# Swaps in a minibinder against a Pseudoscardovia radai Ig domain-containing protein

The target is a putative Ig domain-containing protein from Pseudoscardovia radai, and the sequence used may be a single domain of it. The site consists of β-strands and adjoining loops, offering both nonpolar side chains and backbone groups available for hydrogen bonding.

Target sequence: ATVTVDGLPDGLEYKDGAITGTPKAAGTSQVTVTASNGVGEKAVKTFKLTVNEAPVISTESLAAAQTGAAYSEDVTVTGTPAPTVDVSGLPAGLGYKDGKIAGTPTKSGEFTVVVSATNGTADPVTRELKLTVNEAASIATDALADGIAGQEYAQPIETA

Starting binder, 86 residues: MRRRPSRARRRALRRRFAELNRRLMAIVLRSPADELEIDVNVLDDDDGPFAWFSVDGDESALSPEDRAEFQALQAEMRRIIAELRS

A model of the two together, with the target as the first chain:
């Protein structure tokens, strides 16, 4: 019997008993399979075909933060269906919400932030991102004793 | 910790996956079941776009032989996907 397949989304083809290729866009299609022996009767069957896009965590780095300063950085994750994103390893004062790592961090240091994303198409993907939190600048000078001429008693402000 | 396979290994795995996909789809296309759904999952990475197929639904309409092959194919395809994504 001759088998034909109709309704494949762009990028897929039927050839020699198989559906192959790479679809160009996410979406849902109804695929119709027709089997014919050329004599009159046709067998018609339909399938639902759903094109998904696996999650990708495209953010590759996080800008450095500073203690006491407001921070906001995007975490860009793509996929169809929209992925569920989990972010762990954030320092105190930072949280993840609505695609952003944001807040006001309270501890300096280097932190490993782990982003995990899934939309059910495969195992979750993960990415480790380094986050450096610098200590806020402070006046390192405790020579506030009275002085004449600022040169003699002025000291550089140390930063860390 | 999984090591990323070489480019040559990835190409071989993609070719093997395509062969398994052809066999899987042949079972699906000849199946009397009309409640099977085909998912096509796309990942675009450094080697270009890669699609893998999974099929969901009621397998009970498959013959015992076809169902066994169907399950074995999907298990091997899952292993290949895991290696390619490592």
């Amino acid at each position: 019997a001759t088998v034909t397949v109709d309704g494949l989304p762009d990028g897929l083809e039927y050839k020699d008993g198989a559906i192959t290729g790479t679809p160009k866009a996410a979406g849902t299609s109804q695929v119709t399979v027709t089997a014919s022996n050329g004599v009159g009767e046709k067998a018609v069957k339909t399938f639902k075909l759903t094109v998904n896009e696996a999650p990708v965590i495209s953010t590759e780095s996080l800008a450095a933060a500073q203690t006491g300063a407001a921070y906001s950085e995007d975490v860009t994750v793509t996929g169809t269906p929209a992925p569920t994103v989990d972010v762990s390893g954030l320092p105190a004062g930072l949280g993840y919400k609505d695609g952003k790592i944001a807040g006001t961090p309270t501890k300096s240091g280097e932190f490993t932030v782990v982003v995990s994303a899934t939309n059910g198409t495969a195992d979750p993907v993960t990415r480790e991102l380094k986050l450096t939190v610098n200590e806020a600048a402070s006046i390192a000078t405790d020579a506030l004793a009275d002085g004449i001429a600022g040169q003699e008693y002025a000291q550089p402000i140390e930063t860390a | 910790m999984r090591r990323r396979p070489s480019r040559a290994r990835r190409r071989a795995l993609r070719r093997r996956f395509a062969e398994l996909n052809r066999r899987l789809m042949a079972i699906v296309l000849r199946s009397p079941a009309d409640e099977l759904e085909i998912d096509v999952n796309v990942l675009d990475d450094d080697d270009g776009p890669f699609a893998w197929f999974s099929v969901d639904g009621d397998e009970s309409a498959l013959s015992p032989e076809d169902r066994a092959e169907f399950q074995a194919l999907q298990a091997e395809m899952r292993r290949i996907i895991a290696e390619l994504r490592s």

In the starting design, the binder's first strand pairs through Ile38, Val40 and Val42 with the target backbone from Lys48 to Ala54. Its first helix lies against target Tyr14, Ala18, Ile19 and Phe47. All structures and effects on binding are computed predictions, not measurements. Each round modifies the current lead, the best design up to that point, and residues belong to the binder unless marked as the target's.

Round 1. Change: Arg22Gly and Ile38Val. Predicted effect on the binder's hold on the target: much looser. In the starting design, which is retained, helical Arg22 rests on target Ala18, and Ile38 lies against target Phe47 and Leu49. The variant cannot be placed reliably, so its contacts are unknown. Glycine may weaken the helix and the shorter valine may cover less nonpolar surface, but the two effects cannot be separated.

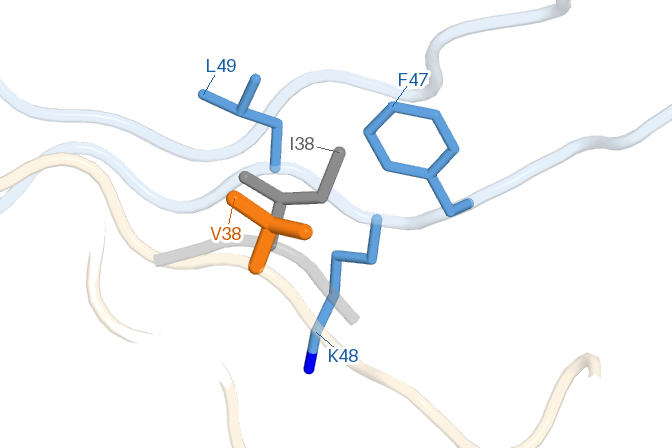
Ile38Val beside target Phe47, Lys48 and Leu49, with the old side chain gray, the new one orange and target residues blue. These views use one predicted model apiece and draw its polar contacts as dashes; a bond that most other predictions lack is treated as absent in the text.

Round 2. If we introduce Val28Phe and Val40Ala, we see far weaker predicted binding, and both are discarded. Val28 in the first helix originally meets target Phe47, while Val40 sits among target Pro23, Leu49 and Val51. No dependable complex emerges after the swaps. Alanine plausibly underfills that hydrophobic cluster, and phenylalanine may crowd the helix contact.

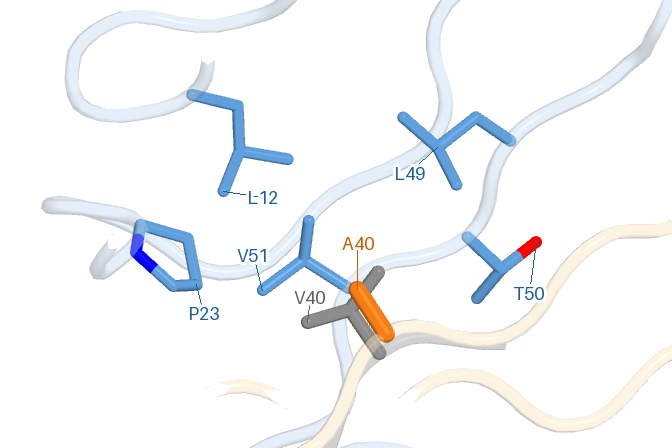
Val40Ala with target Leu12, Pro23, Leu49 and Val51.

Round 3. Our read on Asp44His and Gly57Ile: a gain in predicted affinity, making this the current lead. Asp44 in the first strand has no stable partner, whereas histidine grazes target Glu53 and Val56. Loop position 57 makes no lasting contact in either form. Removing a negative charge near target Glu53 may help, although neither swap is tested alone. Elsewhere, Asp34 and Leu36 gain backbone hydrogen bonds to target Thr46, and Leu36 also to target Lys48, while Met25, Leu29 and Ile38 lose some packing.

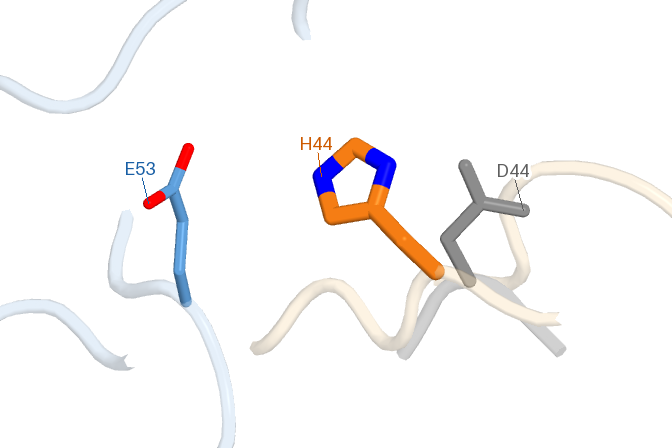
Asp44His with target Glu53.

Round 4. Change: Arg22Ile and Ile38Asp. Modelled effect on the binder's hold: far looser, so the current lead stands. Before the swaps, Arg22 touches target Ala18 and Ile38 covers target Phe47; afterward the binder's position is uncertain. Burying a carboxylate against an aromatic ring is a likely cost, and aspartate is a poor strand former, though the loss of arginine may contribute.

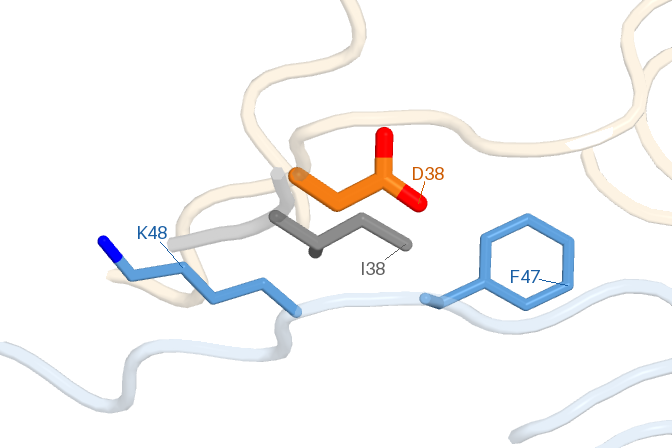
Ile38Asp with target Phe47 and Lys48.

Round 5. With Ala33Ser and Glu37Arg introduced, predicted binding holds about steady, and the pair is not adopted. The backbone hydrogen bond from Ala33 to target Lys45 and the packing of Glu37 against target Lys48 both fade to glancing contacts. The backbone bonds of Asp34 and Leu36 also disappear, but Met25, Ile38 and Leu43 gain packing against target Ala18, Leu49 and Ala54, respectively. These shifts may roughly cancel.

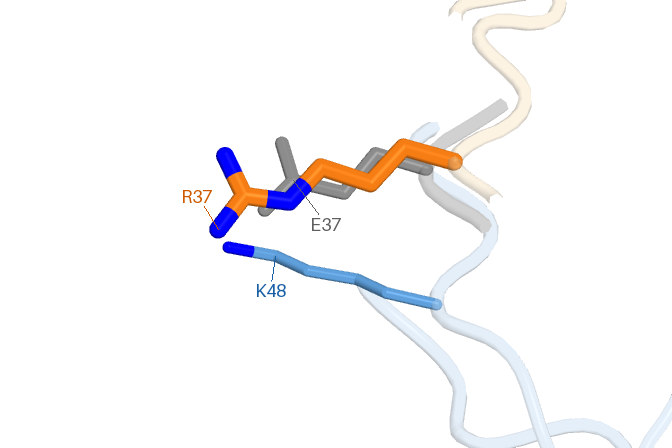
Glu37Arg with target Lys48.

Round 6. Our read on Leu29Asp and Ile38Phe: a large loss in expected affinity, leaving the current lead unchanged. Leu29 and Ile38 both meet target Phe47, one from the helix and one from the strand. The variant has no trustworthy bound arrangement. Aspartate would bring charge to this nonpolar patch, and phenylalanine, although hydrophobic, may be too bulky to replace isoleucine.

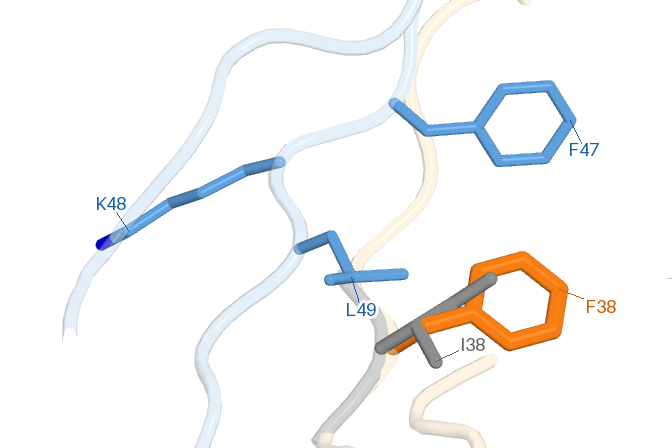
Ile38Phe with target Phe47, Lys48 and Leu49.

Round 7. Change: Leu36Phe and Val40Thr. Computed effect on the binder's hold: much looser, and neither is kept. Loop position 36 still touches target Phe47 but loses its backbone bonds to target Thr46 and Lys48. Thr40 stays against target Pro23 and Val51, yet gives up target Leu49 and the backbone bond to target Thr50. Threonine resembles valine in shape, so its hydroxyl may be what suits this cluster poorly, though either swap could disturb the strand pairing.

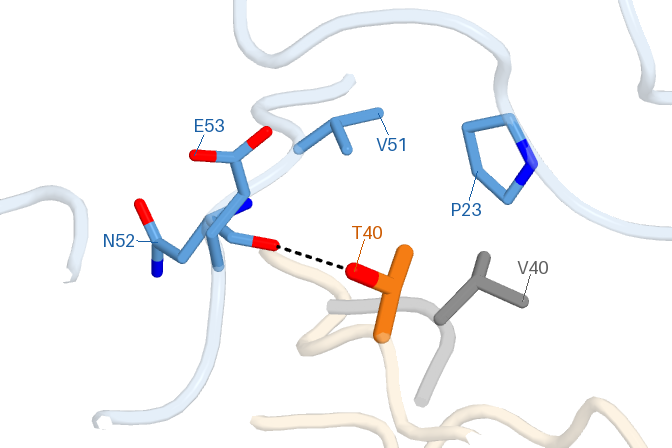
Val40Thr with target Pro23, Val51, Asn52 and Glu53, with the old binder laid onto the new pose.

Round 8. If we introduce Met25Glu and Leu43Val, modelled binding is far weaker, and the current lead remains. Met25 only brushes target Ile19 and Phe47, whereas glutamate lies against target Ala18 and Ile19 and hydrogen bonds to the latter's backbone. Val43 keeps leucine's faint contact with target Ala54 but not with target Val56. The glutamate's added contacts do not explain the result. Partial burial of its charge may be costly, as may the separation of Ala51 and Trp52 from target Thr22 and Ala54.

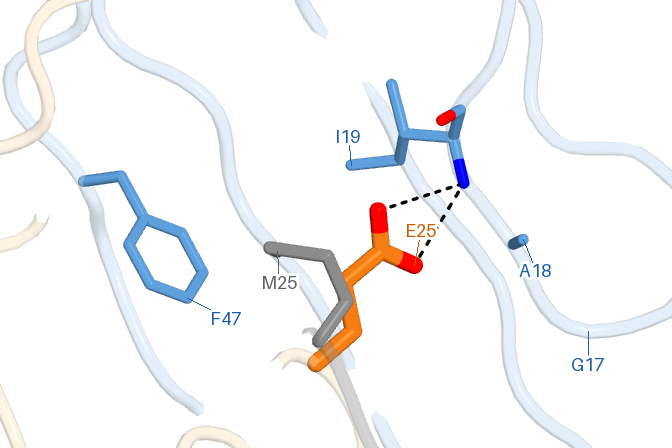
Met25Glu with target Gly17, Ala18, Ile19 and Phe47.

Round 9. Our read on Leu36Pro and Arg85Tyr: higher predicted affinity, and both are carried forward. Proline stays against target Phe47 but lacks leucine's backbone bonds to target Thr46 and Lys48. In the second helix, tyrosine loses the contacts of Arg85 with target Pro55, Asp123 and Val125. These losses do not account for a gain. Proline may stiffen the loop, and the first helix may seat better, since Arg22, Met25 and Leu29 now meet target Thr20, Ile19 and Tyr14, respectively.

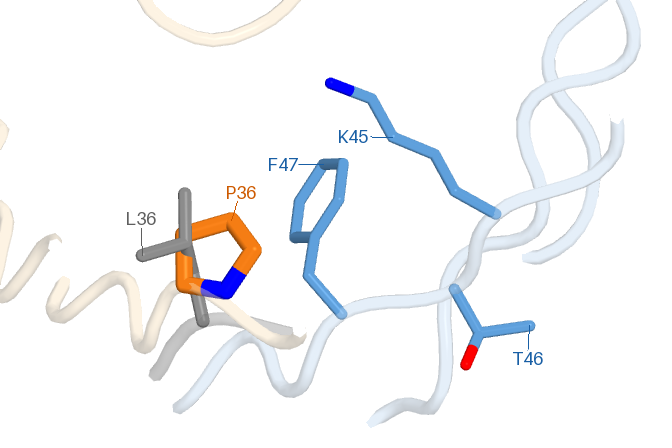
Leu36Pro with target Lys45, Thr46 and Phe47.

Round 10. Change: Ile38Asn and Asn41His. Predicted effect on the binder's hold: far looser, so both are dropped. In the current lead, Ile38 covers target Phe47 and Leu49, while Asn41 hydrogen bonds to target Asn52 and touches target Thr121. The variant yields no reliable placement. A polar amide at position 38 probably suits the hydrophobic surface poorly, and histidine may not reproduce the hydrogen bond at 41.

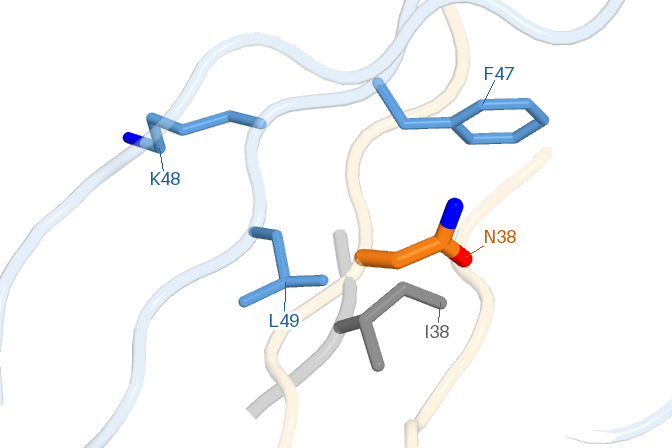
Ile38Asn with target Phe47, Lys48 and Leu49.

Round 11. Introducing Leu43Arg and Phe53Ala gives weaker computed binding, and the current lead is retained. Arginine settles against target Ala54, which leucine only skims. In the second strand, alanine loses the contact that Phe53 makes with target Ile19. Ile38 and His44 also part from target Leu49 and Val56. Removal of the aromatic ring seems the likelier cause, although it is not isolated.

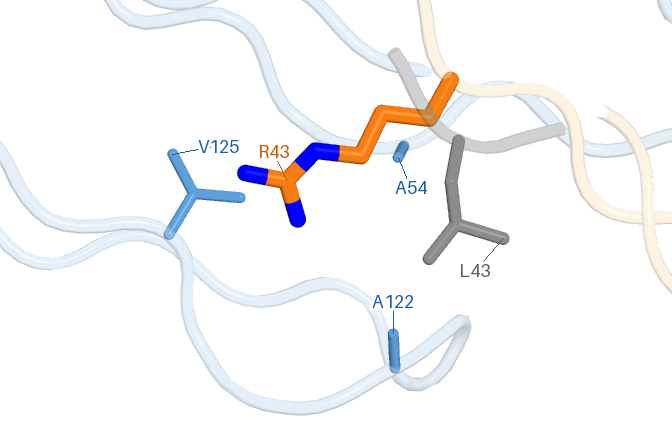
Leu43Arg with target Ala54, Ala122 and Val125.

Round 12. Our read on Phe53Ile and Met77Gln: a loss in modelled affinity, and neither is adopted. Isoleucine, like alanine, fails to keep the contact with target Ile19, suggesting that position 53 needs reach as well as hydrophobicity. Arg22 and Leu29 lose contact with target Thr20 and Ala18. Position 77 in the second helix has no stable target partner before or after, so any effect there is presumably indirect.

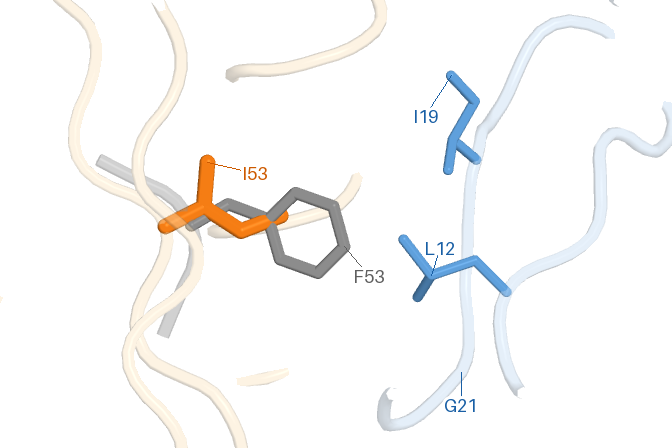
Phe53Ile with target Leu12, Ile19 and Gly21.

Round 13. Change: Val40Phe and Pro49Ala. Expected effect on the binder's hold: much looser, so the current lead stays. Phe40 preserves the backbone pairing and the contact with target Pro23, but reaches target Leu12 in place of target Leu49. Alanine loses the slight contact of binder Pro49 with target Thr22. The larger ring may displace the first helix, since Arg22 leaves target Thr20 and Leu29 leaves target Tyr14 and Ala18.

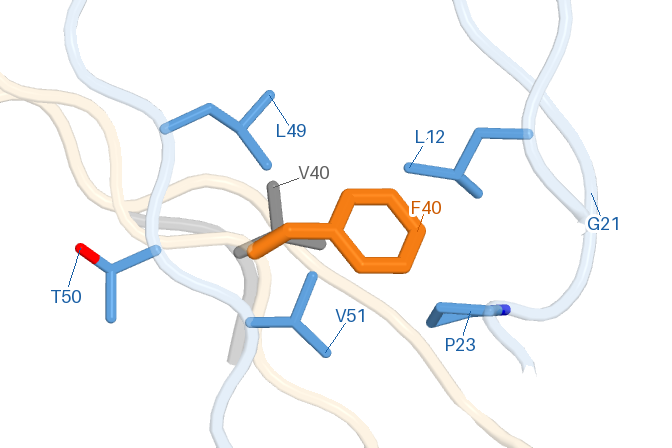
Val40Phe with target Leu12, Pro23, Leu49 and Val51.

Round 14. If we introduce Arg22Asp and Met25Gly, predicted binding weakens greatly, and the pair is rejected. Arg22 spans target Ala18 and Thr20, whereas the shorter aspartate reaches only the former. Glycine has no side chain to replace methionine against target Ile19. Both new residues also favor helices less than the old ones, so lost packing and a less stable helix may act together.

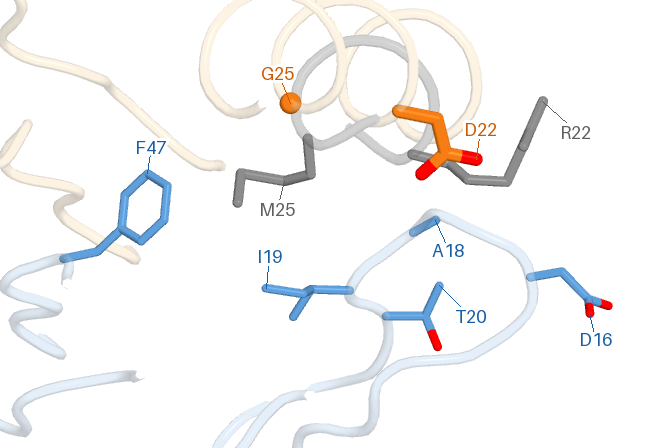
Arg22Asp and Met25Gly with target Asp16, Ala18, Ile19, Thr20 and Phe47.

Round 15. Our read on Leu29Met and Ser54Arg: a gain in computed affinity, giving a new current lead. Methionine keeps leucine's contacts with target Tyr14, Ile19 and Phe47 and adds target Gly17 and Val33, while giving up target Ala18 and a backbone hydrogen bond to target Lys45. Its flexible, unbranched chain may fit this nonpolar patch more closely. However, Arg54 grazes target Thr121 where serine has no stable contact, and Phe53 gains target Thr20, so the credit may be shared.

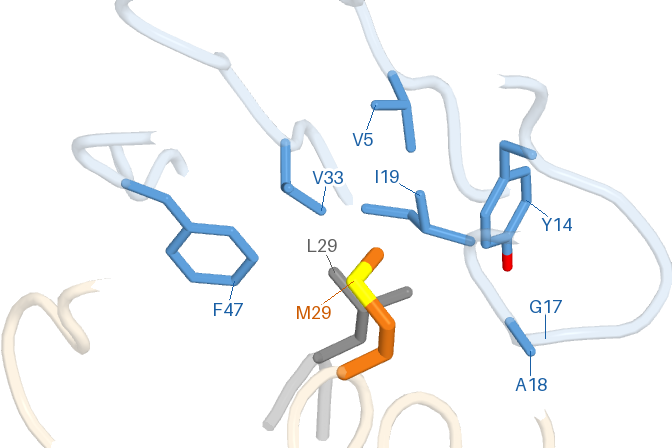
Leu29Met with target Tyr14, Gly17, Ile19, Val33 and Phe47.

Round 16. Change: Pro36Ile and Val40Phe. Predicted effect on the binder's hold: far looser, and neither is kept. Ile36 stays on target Phe47 and restores backbone bonds to target Thr46 and Lys48. Phe40 adds target Leu12 and Val51 to valine's contacts. Yet Arg22, Met25 and Met29 lose target Thr20, Ile19 and Tyr14, respectively. As in round 13, bulk at position 40 may push the helix away, outweighing the gains along the strand.

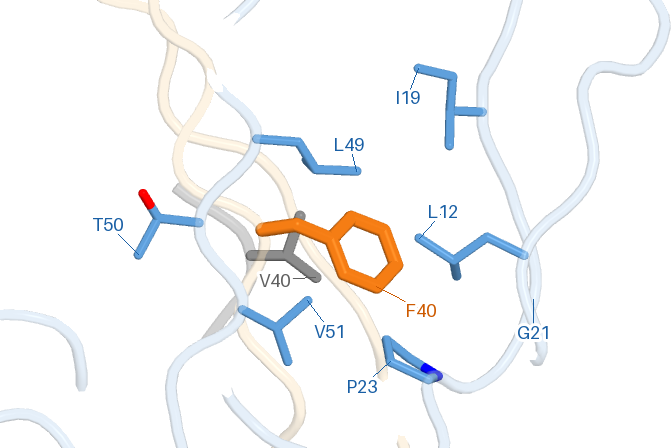
Val40Phe with target Leu12, Ile19, Pro23, Leu49 and Val51.

The best design overall comes from round 15 and carries Leu29Met, Leu36Pro, Asp44His, Ser54Arg, Gly57Ile and Arg85Tyr. It is predicted to bind far better than the starting design, and its interface is modelled with confidence.

Final sequence: MRRRPSRARRRALRRRFAELNRRLMAIVMRSPADEPEIDVNVLHDDDGPFAWFRVDIDESALSPEDRAEFQALQAEMRRIIAELYS

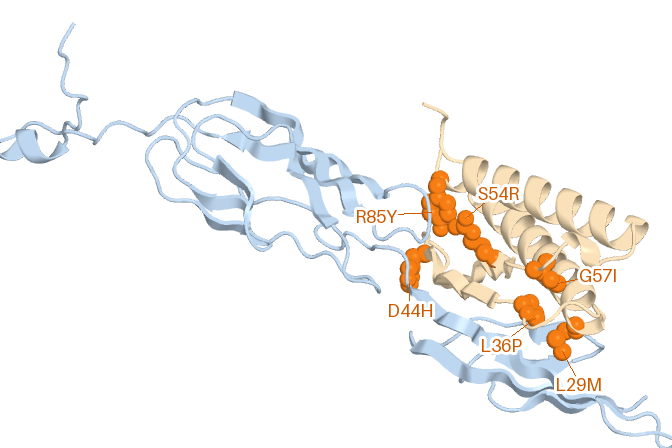
The whole final complex, with the target pale blue, the binder pale orange and side chains that differ from the start as orange spheres.

The predictions favor a binder strand that pairs with the target backbone from Lys48 to Ala54 through positions 38, 40 and 42, with Asn41 hydrogen bonding to target Asn52. Nonpolar, β-branched residues suit this strand: isoleucine at 38 over target Phe47 and Leu49, and valine at 40 and 42 against target Pro23. Beside it, the favored design places Arg22 on target Thr20, Met25 and the aromatic Phe53 on target Ile19, and a flexible hydrophobic residue at 29 among target Tyr14, Val33 and Phe47. Proline at 36 and histidine at 44 are compatible with this arrangement.

Because the swaps come in pairs, each positional preference is an inference. The predictions argue against replacing Ile38, changing the size or polarity of Val40, shortening Phe53, or putting glycine or acidic residues on the helix's contact face. They favor keeping helix and strand seated together over adding contacts to one at the other's expense.